# Fitting a minibinder to a bacterial response regulator

How does a small protein grip a surface where oily and charged groups sit side by side? Our target, a bacterial response regulator, offers exposed aromatic and aliphatic side chains bordered by acidic ones. A binder has to cover the first kind without stranding the second away from water.

Target sequence: MSQPRKNDKSVVLIAEDDPDDRFLLEVAFQKFEGDLDFVFVKDGKELMDYLLRPGTNGGPLPEVGLILLDLNMPKIDGRQALLEIKEREDLKDIPIVVWTTSMEDDDREFCAGLGAEGFVTKPFGFDDLDATISHIVKEWLHLSSPE

Starting binder, 76 residues: SMESLEKGADIFMDIAKKYGGVSEKVYRFAESFYDYVIEKLEEDDELDEEEKELIKKKIKKFKKYFEEEYEKKKAQ

Predicted structure:
């Protein structure tokens, strides 16, 4: 039986290597800091290393409740990472929301065919960013939004 | 709420200091945030004019900070 969730925060694992986008995501997620932990990884190796890390002595690892995955990381094909995660029985149930500059329907359908739970085009302004992140948290992590 | 927006401005600035520079993309998002706060102040009918002026002063300092940091980056 896994540990009770009472004192553990869900982890949002964010695969993003663009420092501007990491900056903006950090800003947008800050209001959830009391309810969530968020972890940035810069490539697929770091992403998989985090997901496959061994448990500590006697305790379960913090549960990853959501992966926010940038398809356009220059050193990683985010599509490859999505495939790898969804092929593994121990990882495939973690929700993955694709976070990308793409506006093409073909990319959306491709990612959905691979099992991505959501597809979000990177916003162009703060109000859109804030609304988008709040929506993702509400939809996939089932938290009450802070004020 | 206006309290949440003021807190957002502080967070935005604190994170900018950690990152050590303001790119064009970050500057445009900061500009978008400024415009959003001004729009919300103009629509607000609960705050008095003194309270609105205090928030305007804060958000103008926010805008100036990002303008100056962006100009410093461009000059390099």
């Amino acid at each position: 039986m896994s540990q009770p969730r009472k004192n553990d925060k869900s982890v949002v694992l964010i695969a993003e290597d663009d420092p501007d986008d990491r900056f903006l995501l950090e800003v947008a997620f800050q209001k959830f800091e009391g309810d969530l932990d968020f972890v940035f990884v810069k490539d697929g190796k770091e992403l998989m290393d985090y997901l496959l890390r061994p448990g500590t002595n006697g305790g379960p690892l913090p549960e990853v409740g959501l992966i926010l995955l940038d398809l356009n990381m220059p050193k990683i094909d985010g599509r490859q990472a999505l495939l790898e995660i969804k092929e593994r029985e121990d990882l495939k149930d973690i929700p993955i929301v694709v976070w990308t500059t793409s506006m093409e329907d073909d990319d959306r359908e491709f990612c959905a065919g691979l099992g991505a739970e959501g597809f979000v085009t990177k916003p162009f302004g703060f109000d859109d960013l804030d609304a988008t992140i709040s929506h993702i948290v509400k939809e996939w992590l089932h938290l009450s939004s802070p004020e | 709420s206006m309290e949440s927006l003021e807190k957002g401005a502080d967070i935005f600035m604190d994170i900018a200091k950690k990152y050590g520079g303001v790119s064009e993309k970050v500057y445009r998002f900061a500009e978008s945030f400024y415009d959003y706060v001004i729009e919300k102040l103009e629509e607000d009918d609960e705050l008095d004019e003194e309270e609105k002026e205090l928030i305007k002063k804060k958000i103008k300092k926010f805008k100036k900070y990002f303008e100056e940091e962006y100009e410093k980056k461009k000059a390099q």

Every structure here is computed, and every verdict on binding is drawn from those models rather than from measurement. Each candidate makes its swaps in the baseline, the best binder so far.

## Candidate 1: S4A/I15V

Problem: Does the S4A/I15V variant hold on to the target more tightly?

Solution: Seemingly not; its predicted grip stays similar. Both swaps lie in the binder's first helix. V15 is a carbon shorter than isoleucine but still reaches the target's F23, E26 and V27. S4 has no lasting contact, and A4 only grazes the target's E147. The baseline stands.

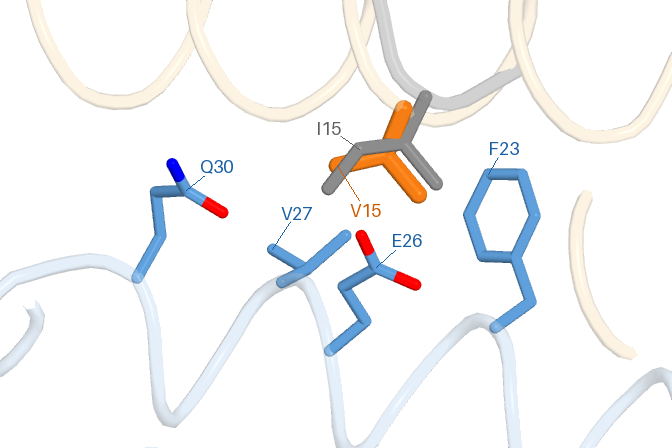
I15V beside the target's F23, E26, V27 and Q30, with the old side chain gray, the new one orange and target residues blue. In every panel, a dashed line is a polar contact in that particular model; a bond that most other predictions lack is treated as absent in the text.

## Candidate 2: F12Y/F33I

Problem: Does F12Y/F33I damage binding, or not?

Solution: It does; predicted binding suffers badly, and no reliable complex emerges. In the baseline, F12 on the first helix rests against the target's F23 and V27, while F33 on the second meets the target's F126. Adding a hydroxyl to one ring and removing the other could each upset this oily contact, but we cannot separate them.

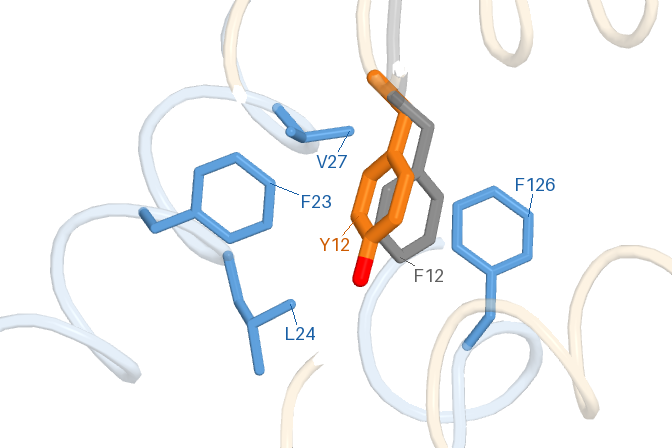
F12Y with the target's F23, L24, V27 and F126.

## Candidate 3: I11T/S23L

Problem: Would I11T/S23L tighten or loosen the grip?

Solution: Loosen it greatly, by prediction, leaving the binder's placement uncertain. The baseline's I11 leans on the target's Q30, and its loop residue S23 hydrogen-bonds to the target's D20. Threonine offers less bulk, and leucine's side chain cannot make that bond. Either change might be responsible.

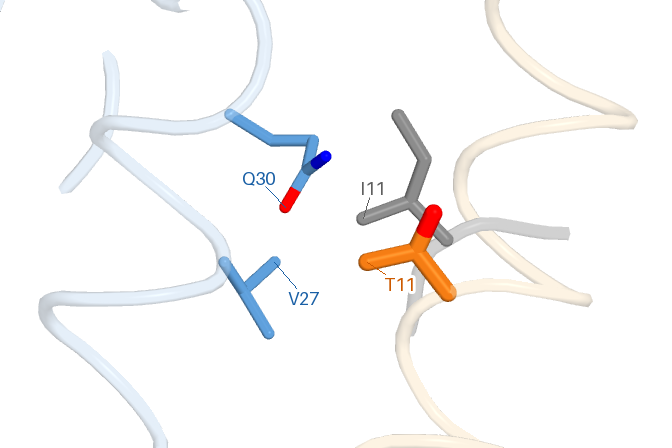
I11T near the target's V27 and Q30.

## Candidate 4: S32M/F33N

Problem: Say we engineered S32M/F33N into the binder. Gain, loss, or no real change?

Solution: A large predicted loss, with no trustworthy docked arrangement. In the second helix, S32 sits against the target's G125 and hydrogen-bonds to the backbone of its F126, a residue that binder F33 also touches. The pair removes both a hydroxyl and a ring, plausibly spoiling polar and oily contacts together.

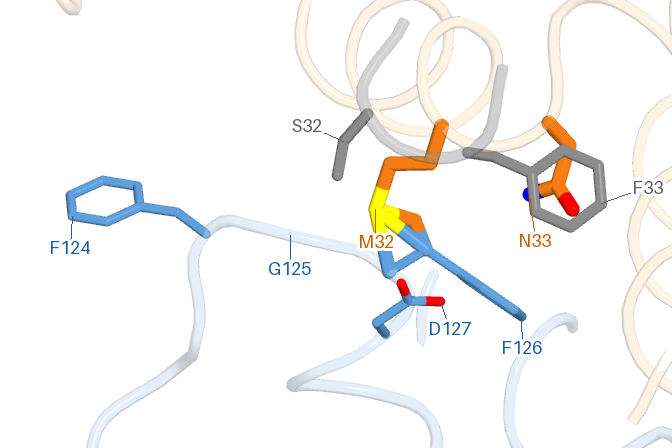
S32M and F33N beside the target's F124, G125, F126 and D127.

## Candidate 5: I15T

Problem: Does I15T retain, exceed, or fall short of the baseline's binding?

Solution: It exceeds it in the model. Threonine keeps isoleucine's contacts with the target's F23 and V27 but no longer presses on its E26. A small, branched, partly polar side chain may suit this boundary between oily surface and an acid. I15T joins the baseline.

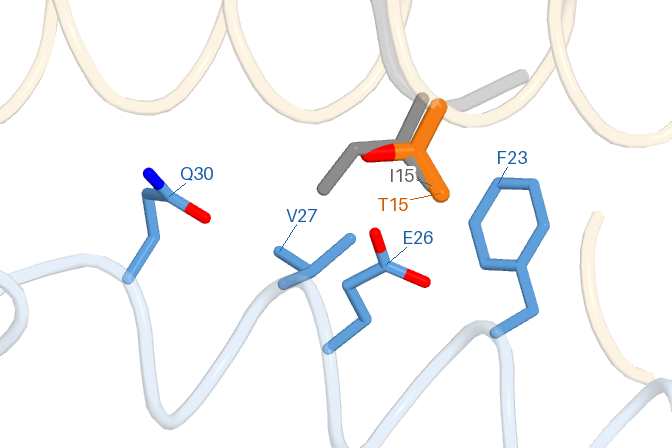
I15T with the target's F23, E26, V27 and Q30.

## Candidate 6: Y19W

Problem: Does Y19W hold the target more tightly?

Solution: Seemingly not; the modelled grip loosens sharply. Y19, in the first helix, lies against the target's R22 and F23 and hydrogen-bonds to its E26. Tryptophan keeps that packing and adds the target's P19, but loses the bond. Extra surface apparently cannot replace a well-placed hydroxyl.

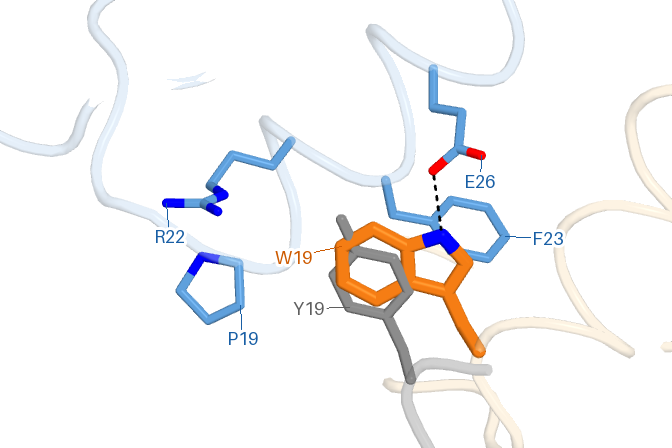
Y19W among the target's P19, R22, F23 and E26.

## Candidate 7: S1P

Problem: Does S1P harm binding, or not?

Solution: It does; computed binding suffers. The binder's opening serine hydrogen-bonds to E147, the target's last residue, whereas proline makes no lasting contact. That lost bond may explain the decline, although chain ends tend to be mobile and their modelled contacts deserve caution.

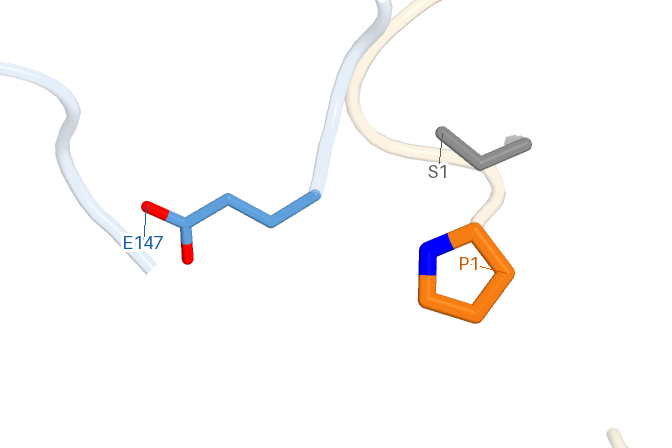
S1P next to the target's E147.

## Candidate 8: Y19G/F33Y

Problem: Would Y19G/F33Y tighten or loosen the grip?

Solution: Loosen it markedly, the model says. Y33 still meets the target's F126, but G19 gives up all of tyrosine's contacts, and the salt bridge from binder K18 to target E26 disappears too. Glycine, which also tends to destabilize helices, is a natural suspect, though the added hydroxyl at 33 may contribute.

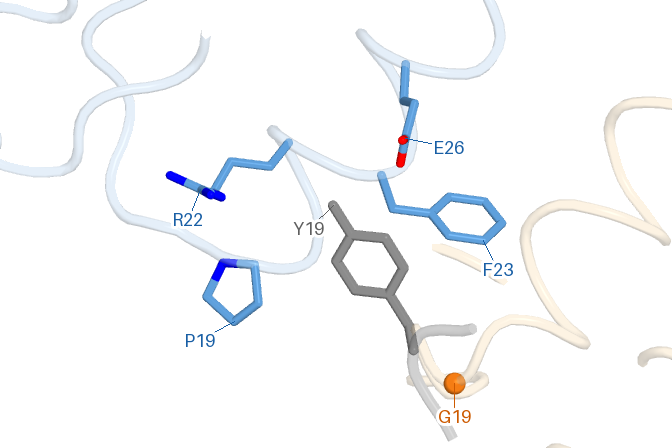
Y19G with the target's P19, R22, F23 and E26.

## Candidate 9: S32A

Problem: Suppose we install S32A. Gain, loss, or no real change?

Solution: A steep computed loss. Serine nestles against the target's G125 and F126 and bonds to the latter's backbone; alanine keeps none of this. Elsewhere, binder Y19 gains packing against target E26, while binder K25 leaves target L24. Since only a hydroxyl is removed, that backbone bond probably helps seat the second helix.

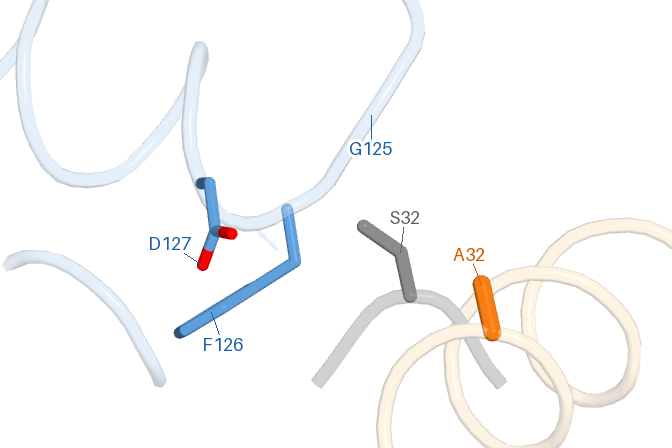
S32A beside the target's G125, F126 and D127.

## Candidate 10: Y19L/K25I

Problem: Does Y19L/K25I match, exceed, or fall short of the baseline?

Solution: It falls far short in the prediction, which finds no convincing placement. The baseline's Y19 bonds to target E26, and its K25, in the second helix, lies along target D20 and L24 while forming a salt bridge with D21. Two hydrocarbon replacements presumably leave those acids unpartnered, though their shares of the loss are unknown.

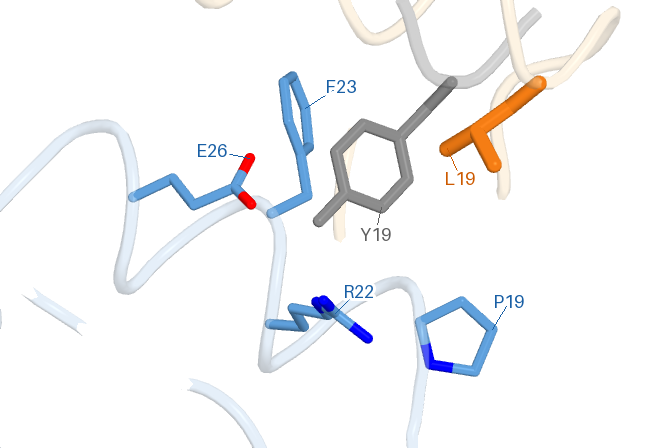
Y19L near the target's P19, R22, F23 and E26.

## Candidate 11: T15V/I59M

Problem: Does T15V/I59M hold on more tightly?

Solution: Seemingly not; the predicted grip loosens. Valine has a methyl where threonine has a hydroxyl, and it keeps the target's F23 but trades V27 for E26. That fits a preference for some polarity here. Position 59, in the third helix, stays off the target either way, but an indirect effect remains possible.

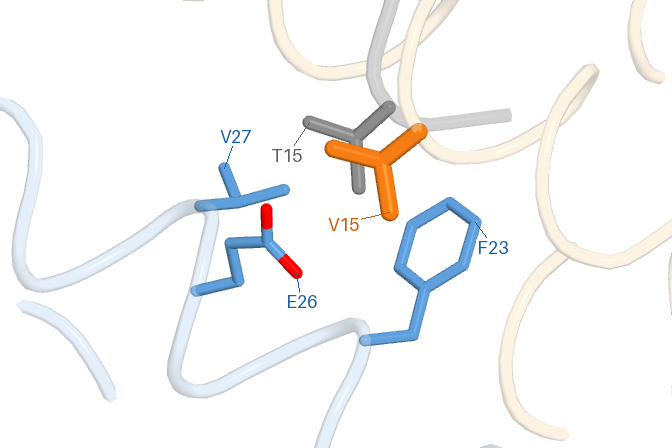
T15V with the target's F23, E26 and V27.

## Candidate 12: S4I/S32N

Problem: Is S4I/S32N damaging to binding, or not?

Solution: It is; modelled binding weakens. N32 keeps serine's contacts and adds a hydrogen bond to the backbone of target D127. Meanwhile I4 loses serine's faint touch on target E147, and binder Y19 slips off target R22. These contacts do not clearly explain the loss or assign it to either swap.

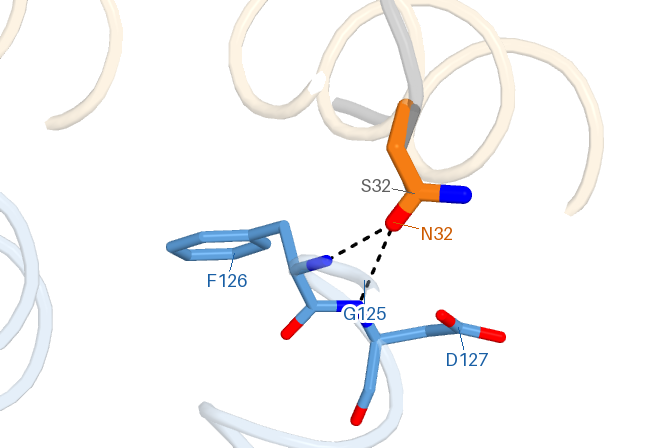
S32N beside the target's G125, F126 and D127.

## Candidate 13: F33W

Problem: Would F33W tighten or loosen the grip?

Solution: Loosen it severely, according to the model. Tryptophan meets the target's F126 as phenylalanine does, but neighboring binder S32 loses contact with target G125. Perhaps the larger ring props the second helix away from the target's loop.

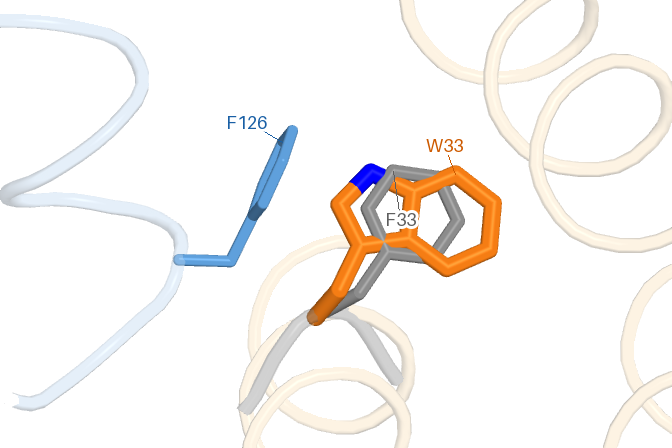
F33W against the target's F126.

## Candidate 14: S4N/Y19E

Problem: Say we build in S4N/Y19E. Gain, loss, or no real change?

Solution: A heavy predicted loss. N4 brushes the target's K31 and P146 instead of E147. E19 keeps none of tyrosine's contacts, and binder K18 loses its salt bridge to target E26. An acid facing an acid is a plausible cause, though this pair does not isolate it.

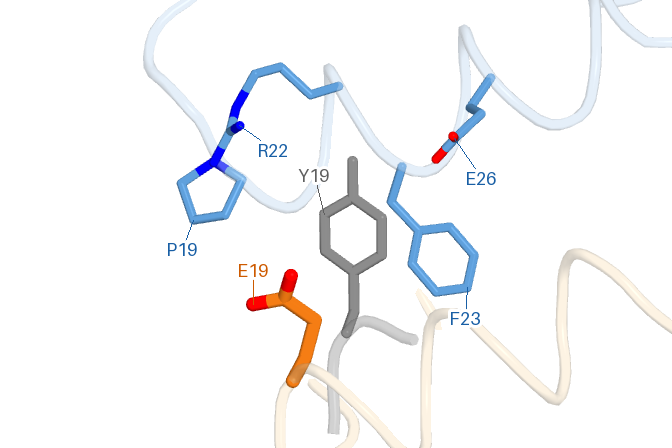
Y19E with the target's P19, R22, F23 and E26.

## Candidate 15: K7E/F12L

Problem: Does K7E/F12L retain, exceed, or fall short of the baseline's binding?

Solution: It falls short in the model. F12 now spans the target's F23, V27 and F126, and leucine misses the last. Binder F29 also loses target F124, and binder S32 loses target G125. The smaller side chain may underfill the interface. Position 7 has no lasting contact either way, yet its charge reversal could matter near an acidic target.

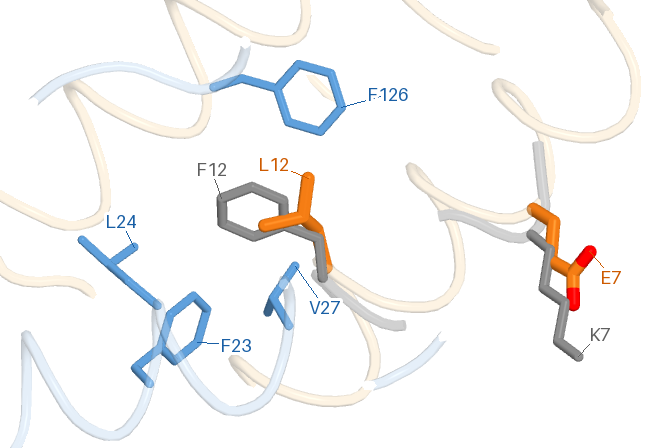
F12L and K7E, shown with the target's F23, L24, V27 and F126.

## Candidate 16: G8T/S32N

Problem: Does G8T/S32N hold the target more tightly?

Solution: Seemingly yes; the predicted grip improves. G8, in the first helix, has no lasting contact, but T8 reaches the target's F126, and binder F12 gains target L24. N32 no longer packs against F126, yet keeps the bond to its backbone and the contact with target G125. Since S32N fares worse alongside S4I, T8 filling a gap is an attractive explanation, though it is never tested alone. Both swaps enter the baseline.

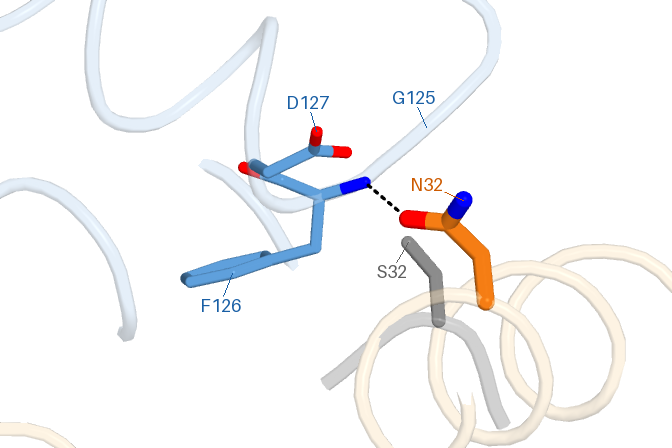
S32N with the target's G125, F126 and D127.

## Candidate 17: T15V/Y19R

Problem: Does T15V/Y19R hurt binding, or not?

Solution: It does; predicted binding declines. V15 adds the target's E26 to threonine's contacts. R19 keeps target F23, lies against P19, bonds to that proline's backbone and forms a salt bridge with target D20, but abandons tyrosine's bond to E26. Both swaps may leave that acid worse accommodated, outweighing the new contacts.

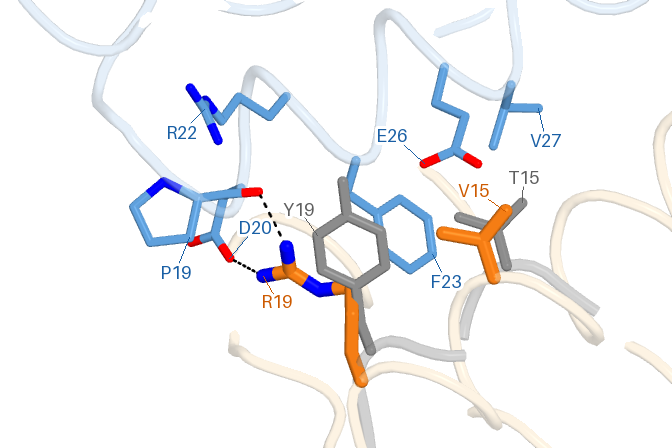
Y19R and T15V among the target's P19, D20, R22, F23, E26 and V27.

## Candidate 18: T15W

Problem: Would T15W tighten or loosen the grip?

Solution: Loosen it substantially, by prediction. Tryptophan keeps the target's F23 and V27, extends to E26 and Q30, and hydrogen-bonds to Q30. However, binder K18 loses its salt bridge to E26. The bulky ring probably crowds an acid that threonine leaves accessible.

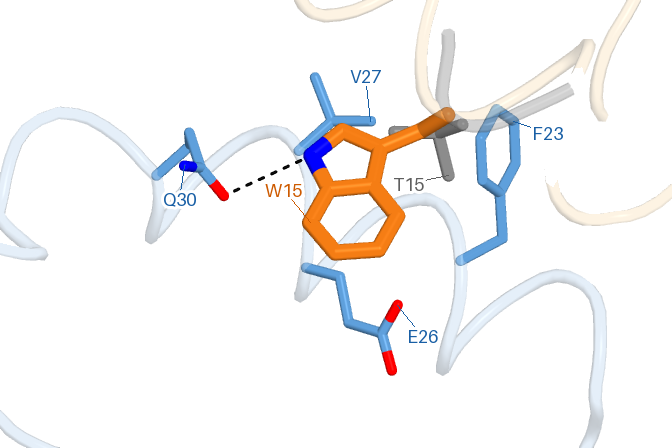
T15W with the target's F23, E26, V27 and Q30.

## What does this target want?

The best design is candidate 16, carrying G8T/I15T/S32N. It is predicted to bind better than the start, with a confidently modelled interface.

Final sequence: SMESLEKTADIFMDTAKKYGGVSEKVYRFAENFYDYVIEKLEEDDELDEEEKELIKKKIKKFKKYFEEEYEKKKAQ

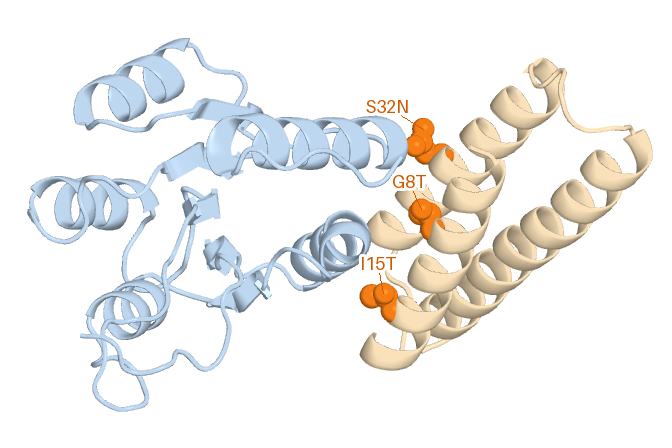
The whole final complex, with the target pale blue, the binder pale orange and side chains that differ from the start as orange spheres.

The predictions favor a closely fitted oily center. Binder F12 spans the target's F23, L24, V27 and F126, while binder F33 and T8 also meet F126. Binder F29, never swapped, covers the target's L24, L129 and the stretch from F124 to F126. Keep phenylalanine at 12 and 33, where every candidate with a replacement fares worse, though most carry a second swap.

Around that center, the models favor specific polar partners. Binder position 19 wants tyrosine, reaching both F23 and E26 on the target. Position 15 prefers small, partly polar threonine, and position 32 needs a side chain such as serine or asparagine that bonds to the target's F126 backbone. Preserve binder K18, S23 and K25, which pair with target E26, D20 and D21 respectively, and, more tentatively, S1 near target E147.

Avoid tryptophan at 15, 19 or 33, and avoid stripping away groups that bond to the target's acids or backbone. In these predictions, additional contacts do not reliably make up for disturbing a well-matched one.